A binder at this site on the DUF4314 domain-containing protein from the Terrabacteria group had to cover aromatic and aliphatic side chains spread over strands and a helix, while also accommodating the charges and backbone groups of neighboring loops. Covering nonpolar surface generally pays, but taking water away from a polar group is costly unless a partner replaces it. All structures here, and all gains, losses and ties, were estimated by computation and were not measured.

Target sequence: MLKPGTWVKLIHMSDPYAPVPAGTYGIVTFIDSMGTAHVAWENGSSLGLIPGEDEFEIVADLAEIQGKSTG

Starting antibody Fv: VH: QVQLVQSGAEVKKPGASVKVSCKASGYLFAYYIMHWVRQAPGQGLEWMGYILPKLREIKYNEKFKGKATMTSDTSASTAYMELSSLRSDDTAVYYCARILVDEISFDYWGQGTTVTVSS VL: DIVMTQSPSTLSASVGDRVTITCKASQSVSDDLAWYQQKPGKAPKLLISDASTLQSGVPSRFSGSGSGTEFTLTISSLQPDDFATYFCQQYADPSLTFGQGTKLEIK

Backbone model:
């Protein structure tokens, strides 16, 4: 499913303390033994993604992050 | 096509430093994790760390913290690794690589840079 | 760190032989295991990812199997080009580790 090196876009994060804003991009750096995806977010956060609790999209086309997908 | 081209061999004395470069072409350099791996003569492969240029995300193997410094220049599509306070046991071939593989077979290695440390 | 142990360390075989190399992990790595081939003076080349996925351009005589802590690389009919050193590598943990290598030599 998620692997290190996967780019994701946050849809919703339920963490009440300093949550990552919706629409933020990040890259998965590793998956721990609990299944939490550790992410380096563009906003500087390192908050993890918990599959089934947090909502996210896998970014298949890197042009989305580059801003080239306006067409 | 993807290419990783590394700087040439280096011969250094103990106590010196060396900076190895890895120039990437054929892909979006800033958006992919770049790993550094070393191989001492007659030995296996040892992971040193990675850099993700876009986010300036760097992770070091604990063994190499304080020894290795990884940087990148996105405008030059080049990753760098500097080794400080060289010792004879730093003698190795140093590789840059994209080694965490997705299903499209993105296994790309530089040709290796031999660093020899001798008095 | 997850210790990856390969066996045998050296394997002598003839062209046409079926050979099997094993790799054991000190803890489960699920399917997050790769196999590499390395020839003298060259960078490693990825053969198999996710324990069993053959990489593009790798001959079909190579196959991988296993999950968790025990993995095998099999070459069904050894060719002259296959004499090399083989490494397994886990990527379940961000501190990546490699097996010590298995040198496959001509008998």
């Amino acid at each position: 499913m998620l692997k290190p090196g996967t780019w994701v876009k946050l849809i919703h994060m339920s963490d009440p303390y300093a949550p990552v804003p919706a629409g933020t991009y990040g890259i998965v750096t590793f998956i721990d033994s609990m299944g939490t995806a550790h992410v380096a977010w563009e906003n500087g956060s390192s908050l993890g993604l918990i599959p089934g609790e947090d909502e996210f999209e896998i970014v298949a086309d890197l042009a989305e992050i580059q801003g080239k997908s306006t067409g | 096509q993807v290419q990783l081209v590394q700087s040439g061999a280096e011969v250094k004395k103990p106590g010196a430093s060396v900076k190895v470069s890895c120039k990437a072409s054929g892909y979006l350099f800033a958006y992919y994790i770049m790993h550094w791996v070393r191989q001492a003569p007659g030995q296996g492969l040892e992971w040193m760390g990675y850099i993700l240029p876009k986010l300036r995300e760097i992770k070091y193997n604990e063994k190499f913290k304080g020894k290795a410094t990884m940087t990148s220049d996105t405008s030059a599509s080049t990753a760098y690794m500097e080794l400080s306070s060289l010792r004879s046991d730093d003698t190795a071939v140093y590789y840059c690589a994209r080694i965490l593989v997705d299903e499209i077979s993105f296994d790309y290695w530089g040709q290796g840079t031999t660093v020899t440390v001798s008095s | 760190d997850i210790v990856m142990t390969q066996s045998p360390s050296t394997l002598s075989a003839s062209v046409g032989d079926r050979v099997t190399i094993t790799c054991k992990a000190s803890q489960s790595v699920s399917d997050d295991l790769a196999w590499y081939q390395q020839k003298p003076g060259k960078a490693p080349k990825l053969l198999i990812s996710d324990a069993s996925t053959l990489q593009s351009g790798v001959p079909s005589r190579f196959s991988g199997s296993g999950s968790g802590t025990e993995f095998t690389l099999t070459i069904s009919s050894l060719q002259p080009d296959d004499f090399a050193t083989y490494f397994c590598q886990q990527y379940a943990d961000p501190s990546l580790t490699f097996g010590q290598g298995t040198k496959l030599e001509i008998k």

Binder residues carry H: for the heavy chain or L: for the light chain, target residues have no prefix, and numbering is sequential along each chain. In the starting model, H:Leu28, H:Tyr31 and H:Tyr32 lay along the target helix bearing Leu62, Ile65 and Gln66, and H:Tyr31 also made a backbone hydrogen bond to Trp7. H:Ile33, H:Leu52, H:Lys54, H:Leu55 and H:Glu57 together covered Trp7, Ile27, Ala40 and Glu42. L:Asp50 formed a salt bridge with Lys3, and L:Pro94 rested on Phe30.

The first mutant, H:Tyr50Arg, was predicted to bind worse than the start. The tyrosine had only grazed Thr29, yet with arginine the binder could not be placed reliably on the target. So slight a contact did not explain the loss.

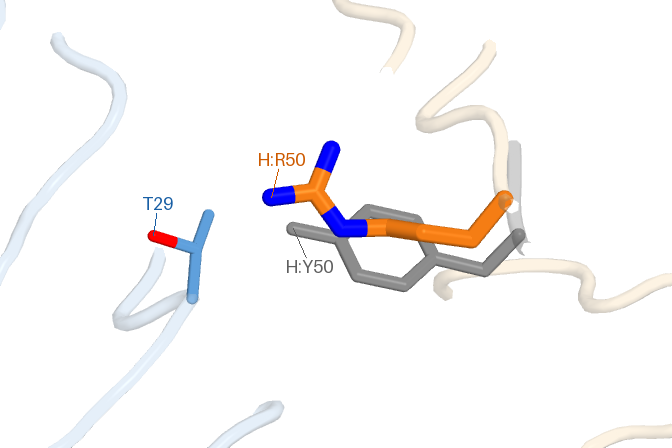
H:Tyr50Arg is shown near target Thr29, with the old side chain in gray, the new one in orange and the target in blue. Here and below, any dashes link polar atoms that lie close in one sampled model; the text counts only contacts that most of the models share.

With H:Asp102Gly, predicted binding was essentially unchanged. The aspartate had no consistent partner, and the glycine only brushed the target from Lys3 to Thr6. Little seemed to be lost or gained, and the start remained the best design so far.

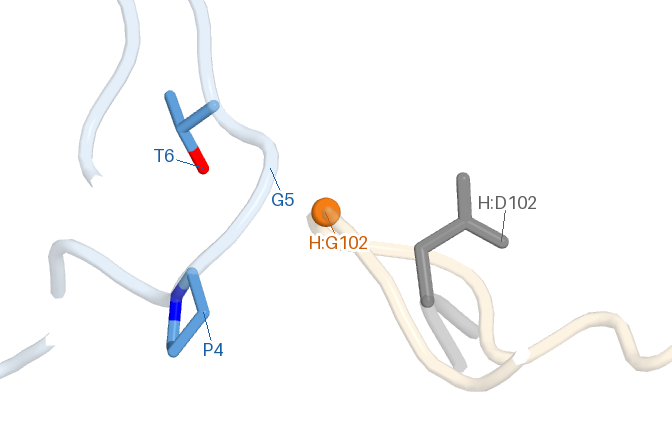
H:Asp102Gly is shown beside target Pro4, Gly5 and Thr6, with the old binder laid onto the new pose.

The pair H:Leu28Tyr and H:Glu57Val was disfavored by the calculation. The leucine had lain against Leu62 and Gln66, and the glutamate against Ala40, but the mutant gave no dependable model of the complex. A bulkier ring at the helix or a shorter side chain at Ala40 could have been responsible, and their effects could not be separated.

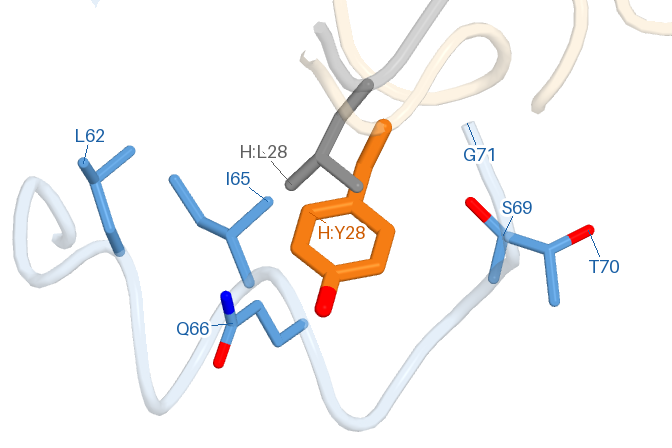
H:Leu28Tyr appears with target Leu62, Ile65, Gln66 and Ser69 through Gly71.

Combining H:Tyr32Phe with H:Leu55Val left predicted binding about the same. Phenylalanine still met Leu62 without the hydroxyl, and the smaller valine still reached Trp7, Ala40 and Glu42, although H:Ile33 lost its contact with Ile27. Both replacements preserved nonpolar character, which may explain the tolerance. Neither was kept.

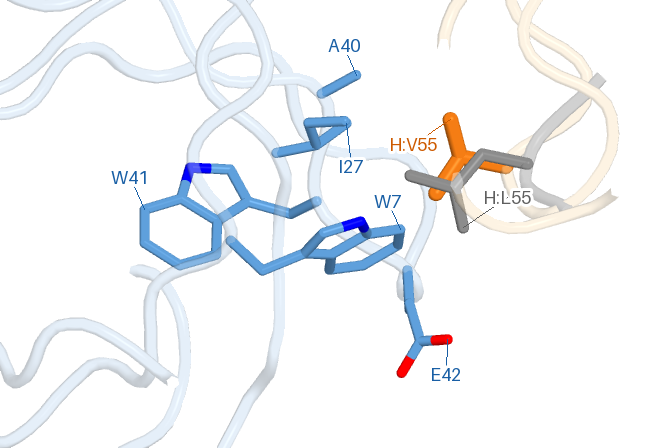
H:Leu55Val is shown among target Trp7, Ile27, Ala40, Trp41 and Glu42.

The mutant carrying H:Tyr31Val and H:Ile99Gln was predicted to bind better and became the best design so far. Valine kept the backbone hydrogen bond to Trp7 and the packing against Trp7 and Ile65, while exchanging Gln66 for the nonpolar Leu62. Glutamine lightly touched Pro4 and Gly5, where isoleucine had made no lasting contact. Elsewhere, H:Lys54 gained packing against Ile65 and a hydrogen bond to the backbone of Lys68. Because the replacements came together, this comparison credited neither alone.

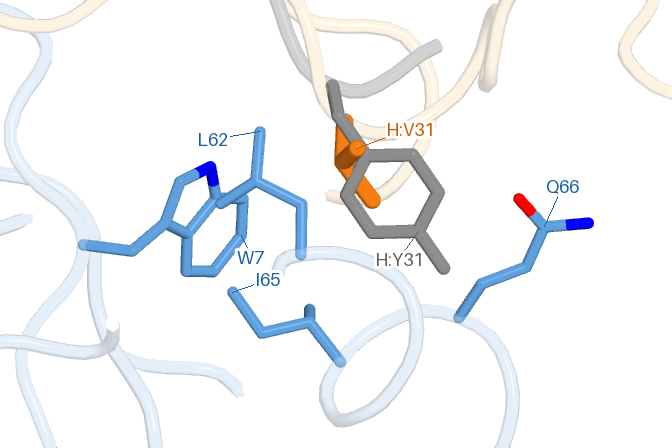
H:Tyr31Val is drawn with target Trp7, Leu62, Ile65 and Gln66.

On that new background, H:Leu52Val together with H:Leu55Arg reduced predicted binding. Both leucines had rested on Trp7, with H:Leu52 also reaching Ile27 and H:Leu55 reaching Ala40 and Glu42. The mutant's placement was uncertain, so there was no evidence that arginine paired with Glu42. Shortening one leucine and putting a charge in place of the other may have disrupted the nonpolar cover over Trp7.

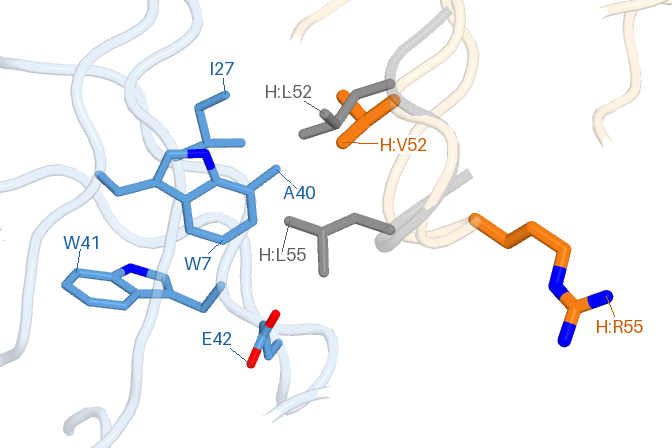
H:Leu52Val and H:Leu55Arg are shown with target Trp7, Ile27, Ala40, Trp41 and Glu42.

The calculation disfavored H:Ile104Asp. In the best design so far, the isoleucine sat against Pro4, whereas the aspartate mutant had no trustworthy bound arrangement. A carboxylate is costly to strip of water and was probably a poor substitute for hydrocarbon beside the proline ring.

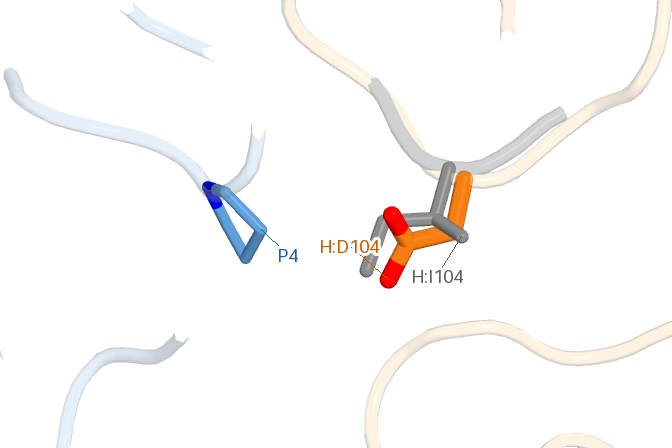
H:Ile104Asp is shown next to target Pro4.

H:Val31Lys was predicted to bind worse. Lysine retained the backbone hydrogen bond to Trp7, stayed against Leu62 and Ile65 and added hydrogen bonds to their backbones, but it no longer packed against Trp7. H:Leu28 also lost Gln66, H:Lys54 moved its hydrogen bond from the backbone of Lys68 to that of Gln66, and H:Thr74 reached Gly71. The new bonds apparently did not repay the lost packing and the cost of a charge among nonpolar side chains.

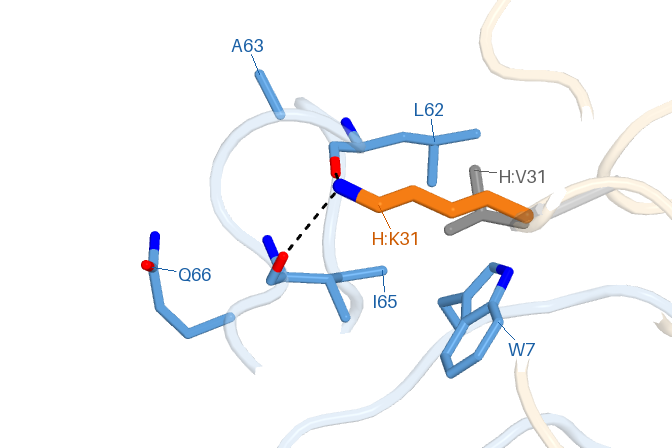
H:Val31Lys appears with target Trp7, Leu62, Ala63, Ile65 and Gln66.

H:Asp102Gly, now made in the presence of H:Val31 and H:Gln99, improved predicted binding and was carried forward. Here the aspartate had been hydrogen-bonded to Thr6, and glycine instead formed a hydrogen bond between its own backbone and that of Pro4. Removing the charged side chain may have let the loop settle more comfortably against the target. The same replacement had been neutral in the starting design, so its value evidently depended on the surrounding sequence.

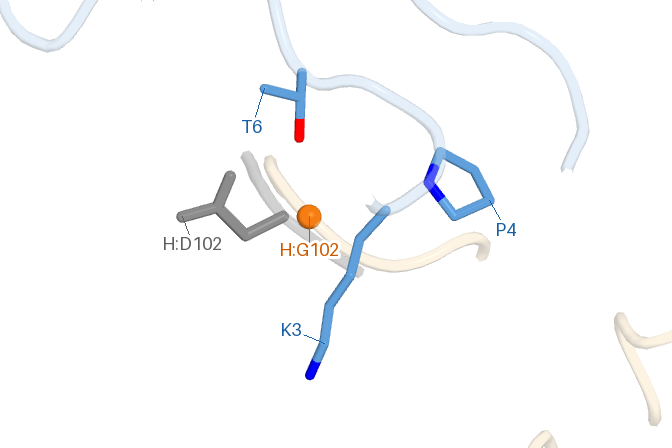
H:Asp102Gly is drawn with target Lys3, Pro4 and Thr6.

The reversion H:Val31Tyr made little difference to predicted binding, and valine stayed. Tyrosine kept the valine's contacts and added packing and a hydrogen bond at Gln66, the latter to its backbone, while H:Lys54 lost its packing against Ile65. The tie suggested that H:Ile99Gln had mattered more in the earlier pair, though that replacement was never made alone in the starting design.

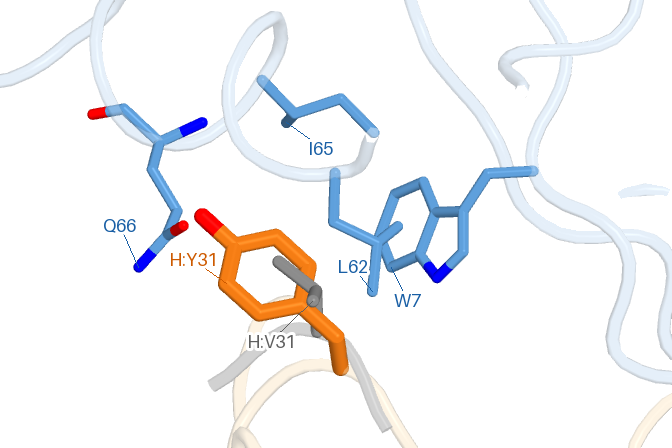
H:Val31Tyr is shown beside target Trp7, Leu62, Ile65 and Gln66.

Predicted binding was about level after H:Gly102Asn, which was not adopted. Asparagine gave up the backbone hydrogen bond to Pro4 and only skimmed Lys3, Gly5 and Thr6. Neither that bond nor the small size of glycine therefore seemed essential. Since asparagine resembles an uncharged aspartate, loss of the charge was a likelier reason for the earlier gain on this background.

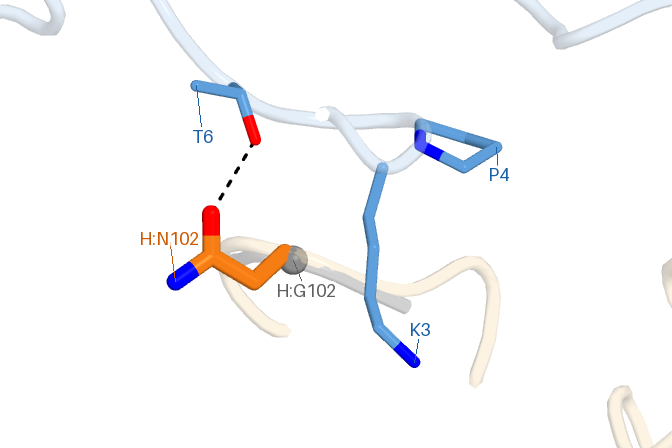
H:Gly102Asn appears near target Lys3, Pro4 and Thr6.

H:Glu103Thr was predicted to bind far better, and this mutant became the best design so far. Both glutamate and threonine made only glancing contact with Pro4, so the contacts did not account for the large effect. The target sequence is acidic overall, and removing another negative charge from this loop may have eased repulsion. A change in the loop's preferred shape was also possible.

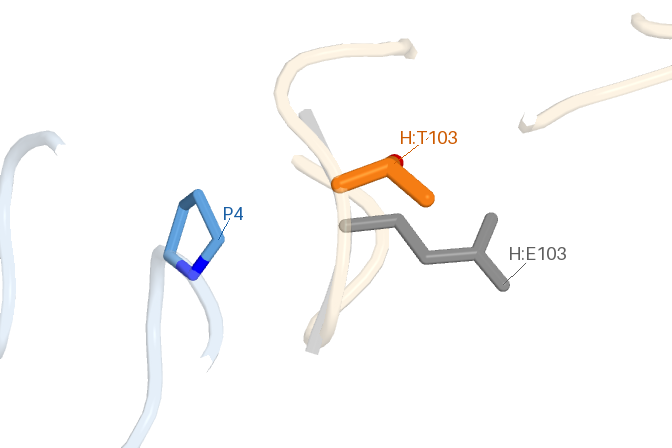
H:Glu103Thr is shown next to target Pro4.

Repeated with H:Thr103 in place, H:Val31Tyr left predicted binding essentially unchanged. Tyrosine again preserved the backbone hydrogen bond to Trp7 and extended the packing to Gln66, while H:Lys54 again ceased to pack against Ile65. These shifts may have offset each other, and valine was retained.

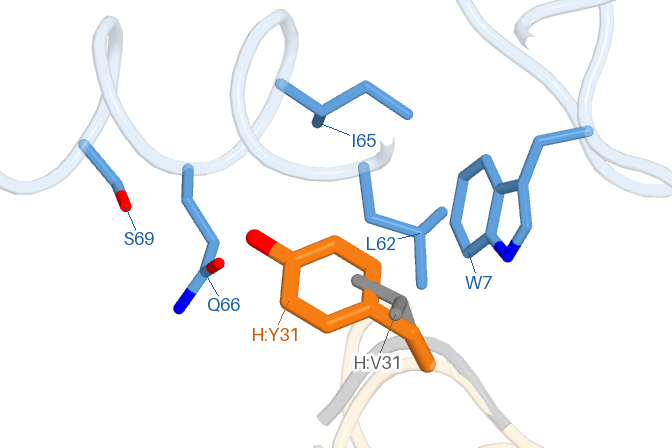
H:Val31Tyr is drawn with target Trp7, Leu62, Ile65, Gln66 and Ser69.

H:Tyr32Asn was neither favored nor disfavored by the calculation. The tyrosine had leaned on Leu62, whereas asparagine found no stable contact. The ring thus appeared dispensable, perhaps because H:Leu28 and H:Val31 also covered Leu62. The best design so far kept its tyrosine.

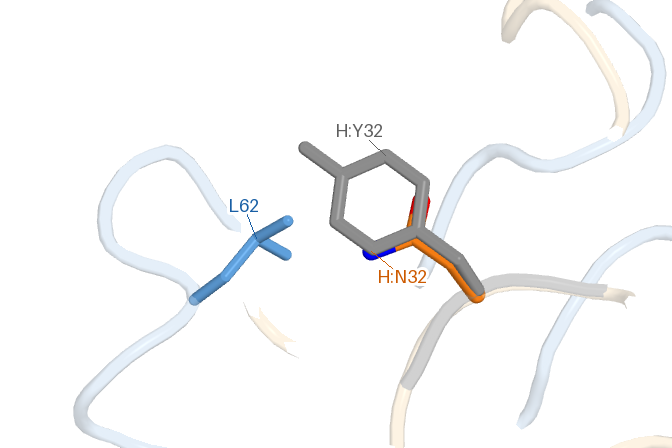
H:Tyr32Asn is shown beside target Leu62.

With H:Ala30Phe, predicted binding was reduced. Alanine had made no persistent contact, and phenylalanine packed against Gln66. The added contact did not explain the decline, although a large nonpolar ring may have been a poor match for a polar glutamine or for the shape of the binder's loop.

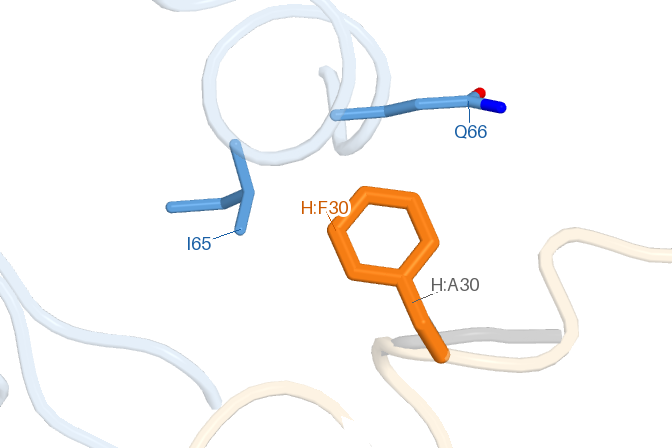
H:Ala30Phe appears with target Ile65 and Gln66.

The H:Leu52Gln mutant was predicted to bind about as well as the best design so far and was set aside. Glutamine lay against Trp7 and Ile27 just as leucine had. Its methylene groups probably supplied enough nonpolar surface despite the polar tip.

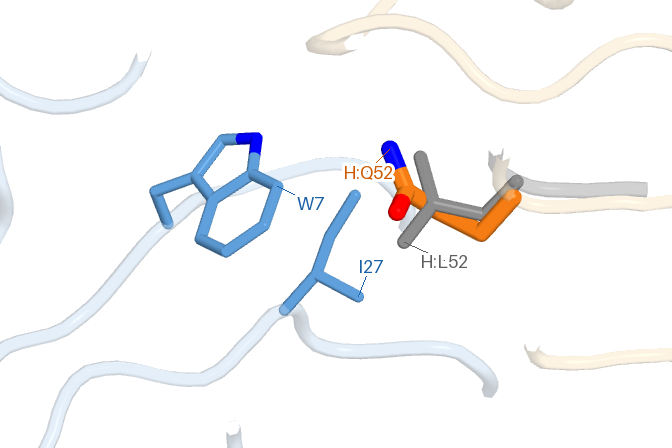
H:Leu52Gln is drawn with target Trp7 and Ile27.

H:Ile33Phe brought no clear change in predicted binding. The ring kept the isoleucine's contact with Ile27 and spread onto Gly5 and Thr29. There appeared to be room for a larger side chain but no net reward for it, so isoleucine remained.

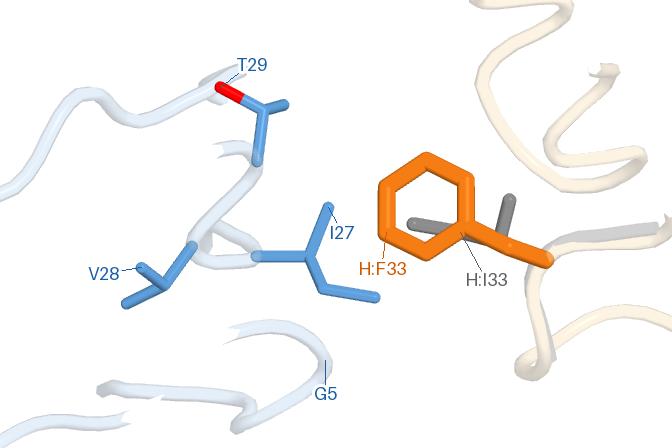
H:Ile33Phe is shown among target Gly5, Ile27, Val28 and Thr29.

In the light chain, L:Tyr91Phe was disfavored by the calculation. The tyrosine's faint contact with Phe30 disappeared, while H:Thr103 gained a hydrogen bond between its backbone and that of Pro4. These changes offered no clear explanation. The hydroxyl may have helped to organize the binder's own loops.

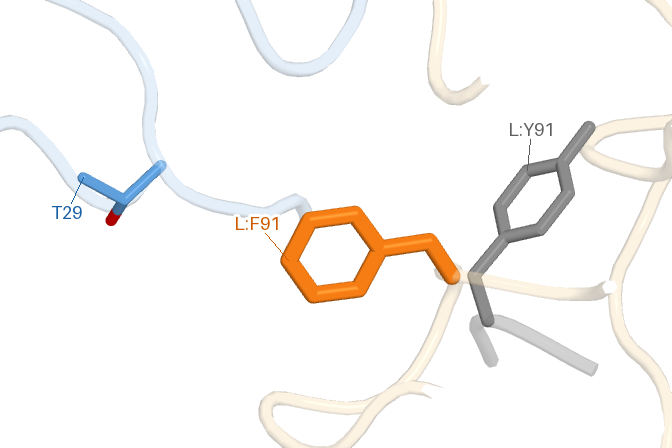
L:Tyr91Phe is shown near target Thr29.

The best design overall carried H:Tyr31Val, H:Ile99Gln, H:Asp102Gly and H:Glu103Thr. It was predicted to bind far better than the start, and its interface was modelled with confidence.

Final design: VH: QVQLVQSGAEVKKPGASVKVSCKASGYLFAVYIMHWVRQAPGQGLEWMGYILPKLREIKYNEKFKGKATMTSDTSASTAYMELSSLRSDDTAVYYCARQLVGTISFDYWGQGTTVTVSS VL: DIVMTQSPSTLSASVGDRVTITCKASQSVSDDLAWYQQKPGKAPKLLISDASTLQSGVPSRFSGSGSGTEFTLTISSLQPDDFATYFCQQYADPSLTFGQGTKLEIK

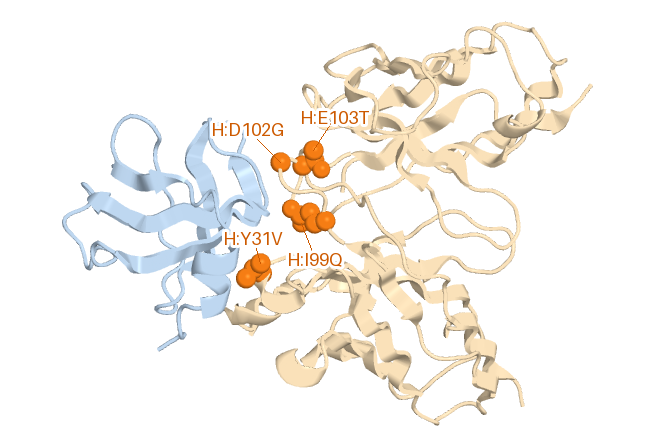
The whole final complex is shown with the target in pale blue, the binder in pale orange and the side chains that differ from the start as orange spheres.

Taken together, the predictions favored a largely nonpolar cover over target Trp7, Ile27, Leu62 and Ile65. Position H:31 bridged strand and helix, bonding through its backbone to Trp7, and valine and tyrosine served about equally. Uncharged side chains able to pack suited the nearby positions: isoleucine or phenylalanine at H:33, leucine or glutamine at H:52, and leucine at H:55, where valine was tolerated within a pair. H:Leu28 and H:Lys54 added contacts with the helix, H:Glu57 met Ala40 and L:Pro94 met Phe30, although none was varied alone. The ring at H:32 was optional.

Near target Pro4, the predictions favored an uncharged stretch of the heavy-chain loop, with glycine or asparagine at H:102 once H:Gln99 was present, threonine at H:103 and a nonpolar isoleucine at H:104. They argued against acidic residues in that stretch, lysine at H:31, arginine at H:50, phenylalanine at H:30 and removal of the L:Tyr91 hydroxyl. H:Leu28Tyr with H:Glu57Val, and H:Leu52Val with H:Leu55Arg, were disfavored as pairs. Extra contacts alone were a poor guide to predicted binding, which fared best when the nonpolar packing was preserved and the loop facing Pro4 shed negative charge.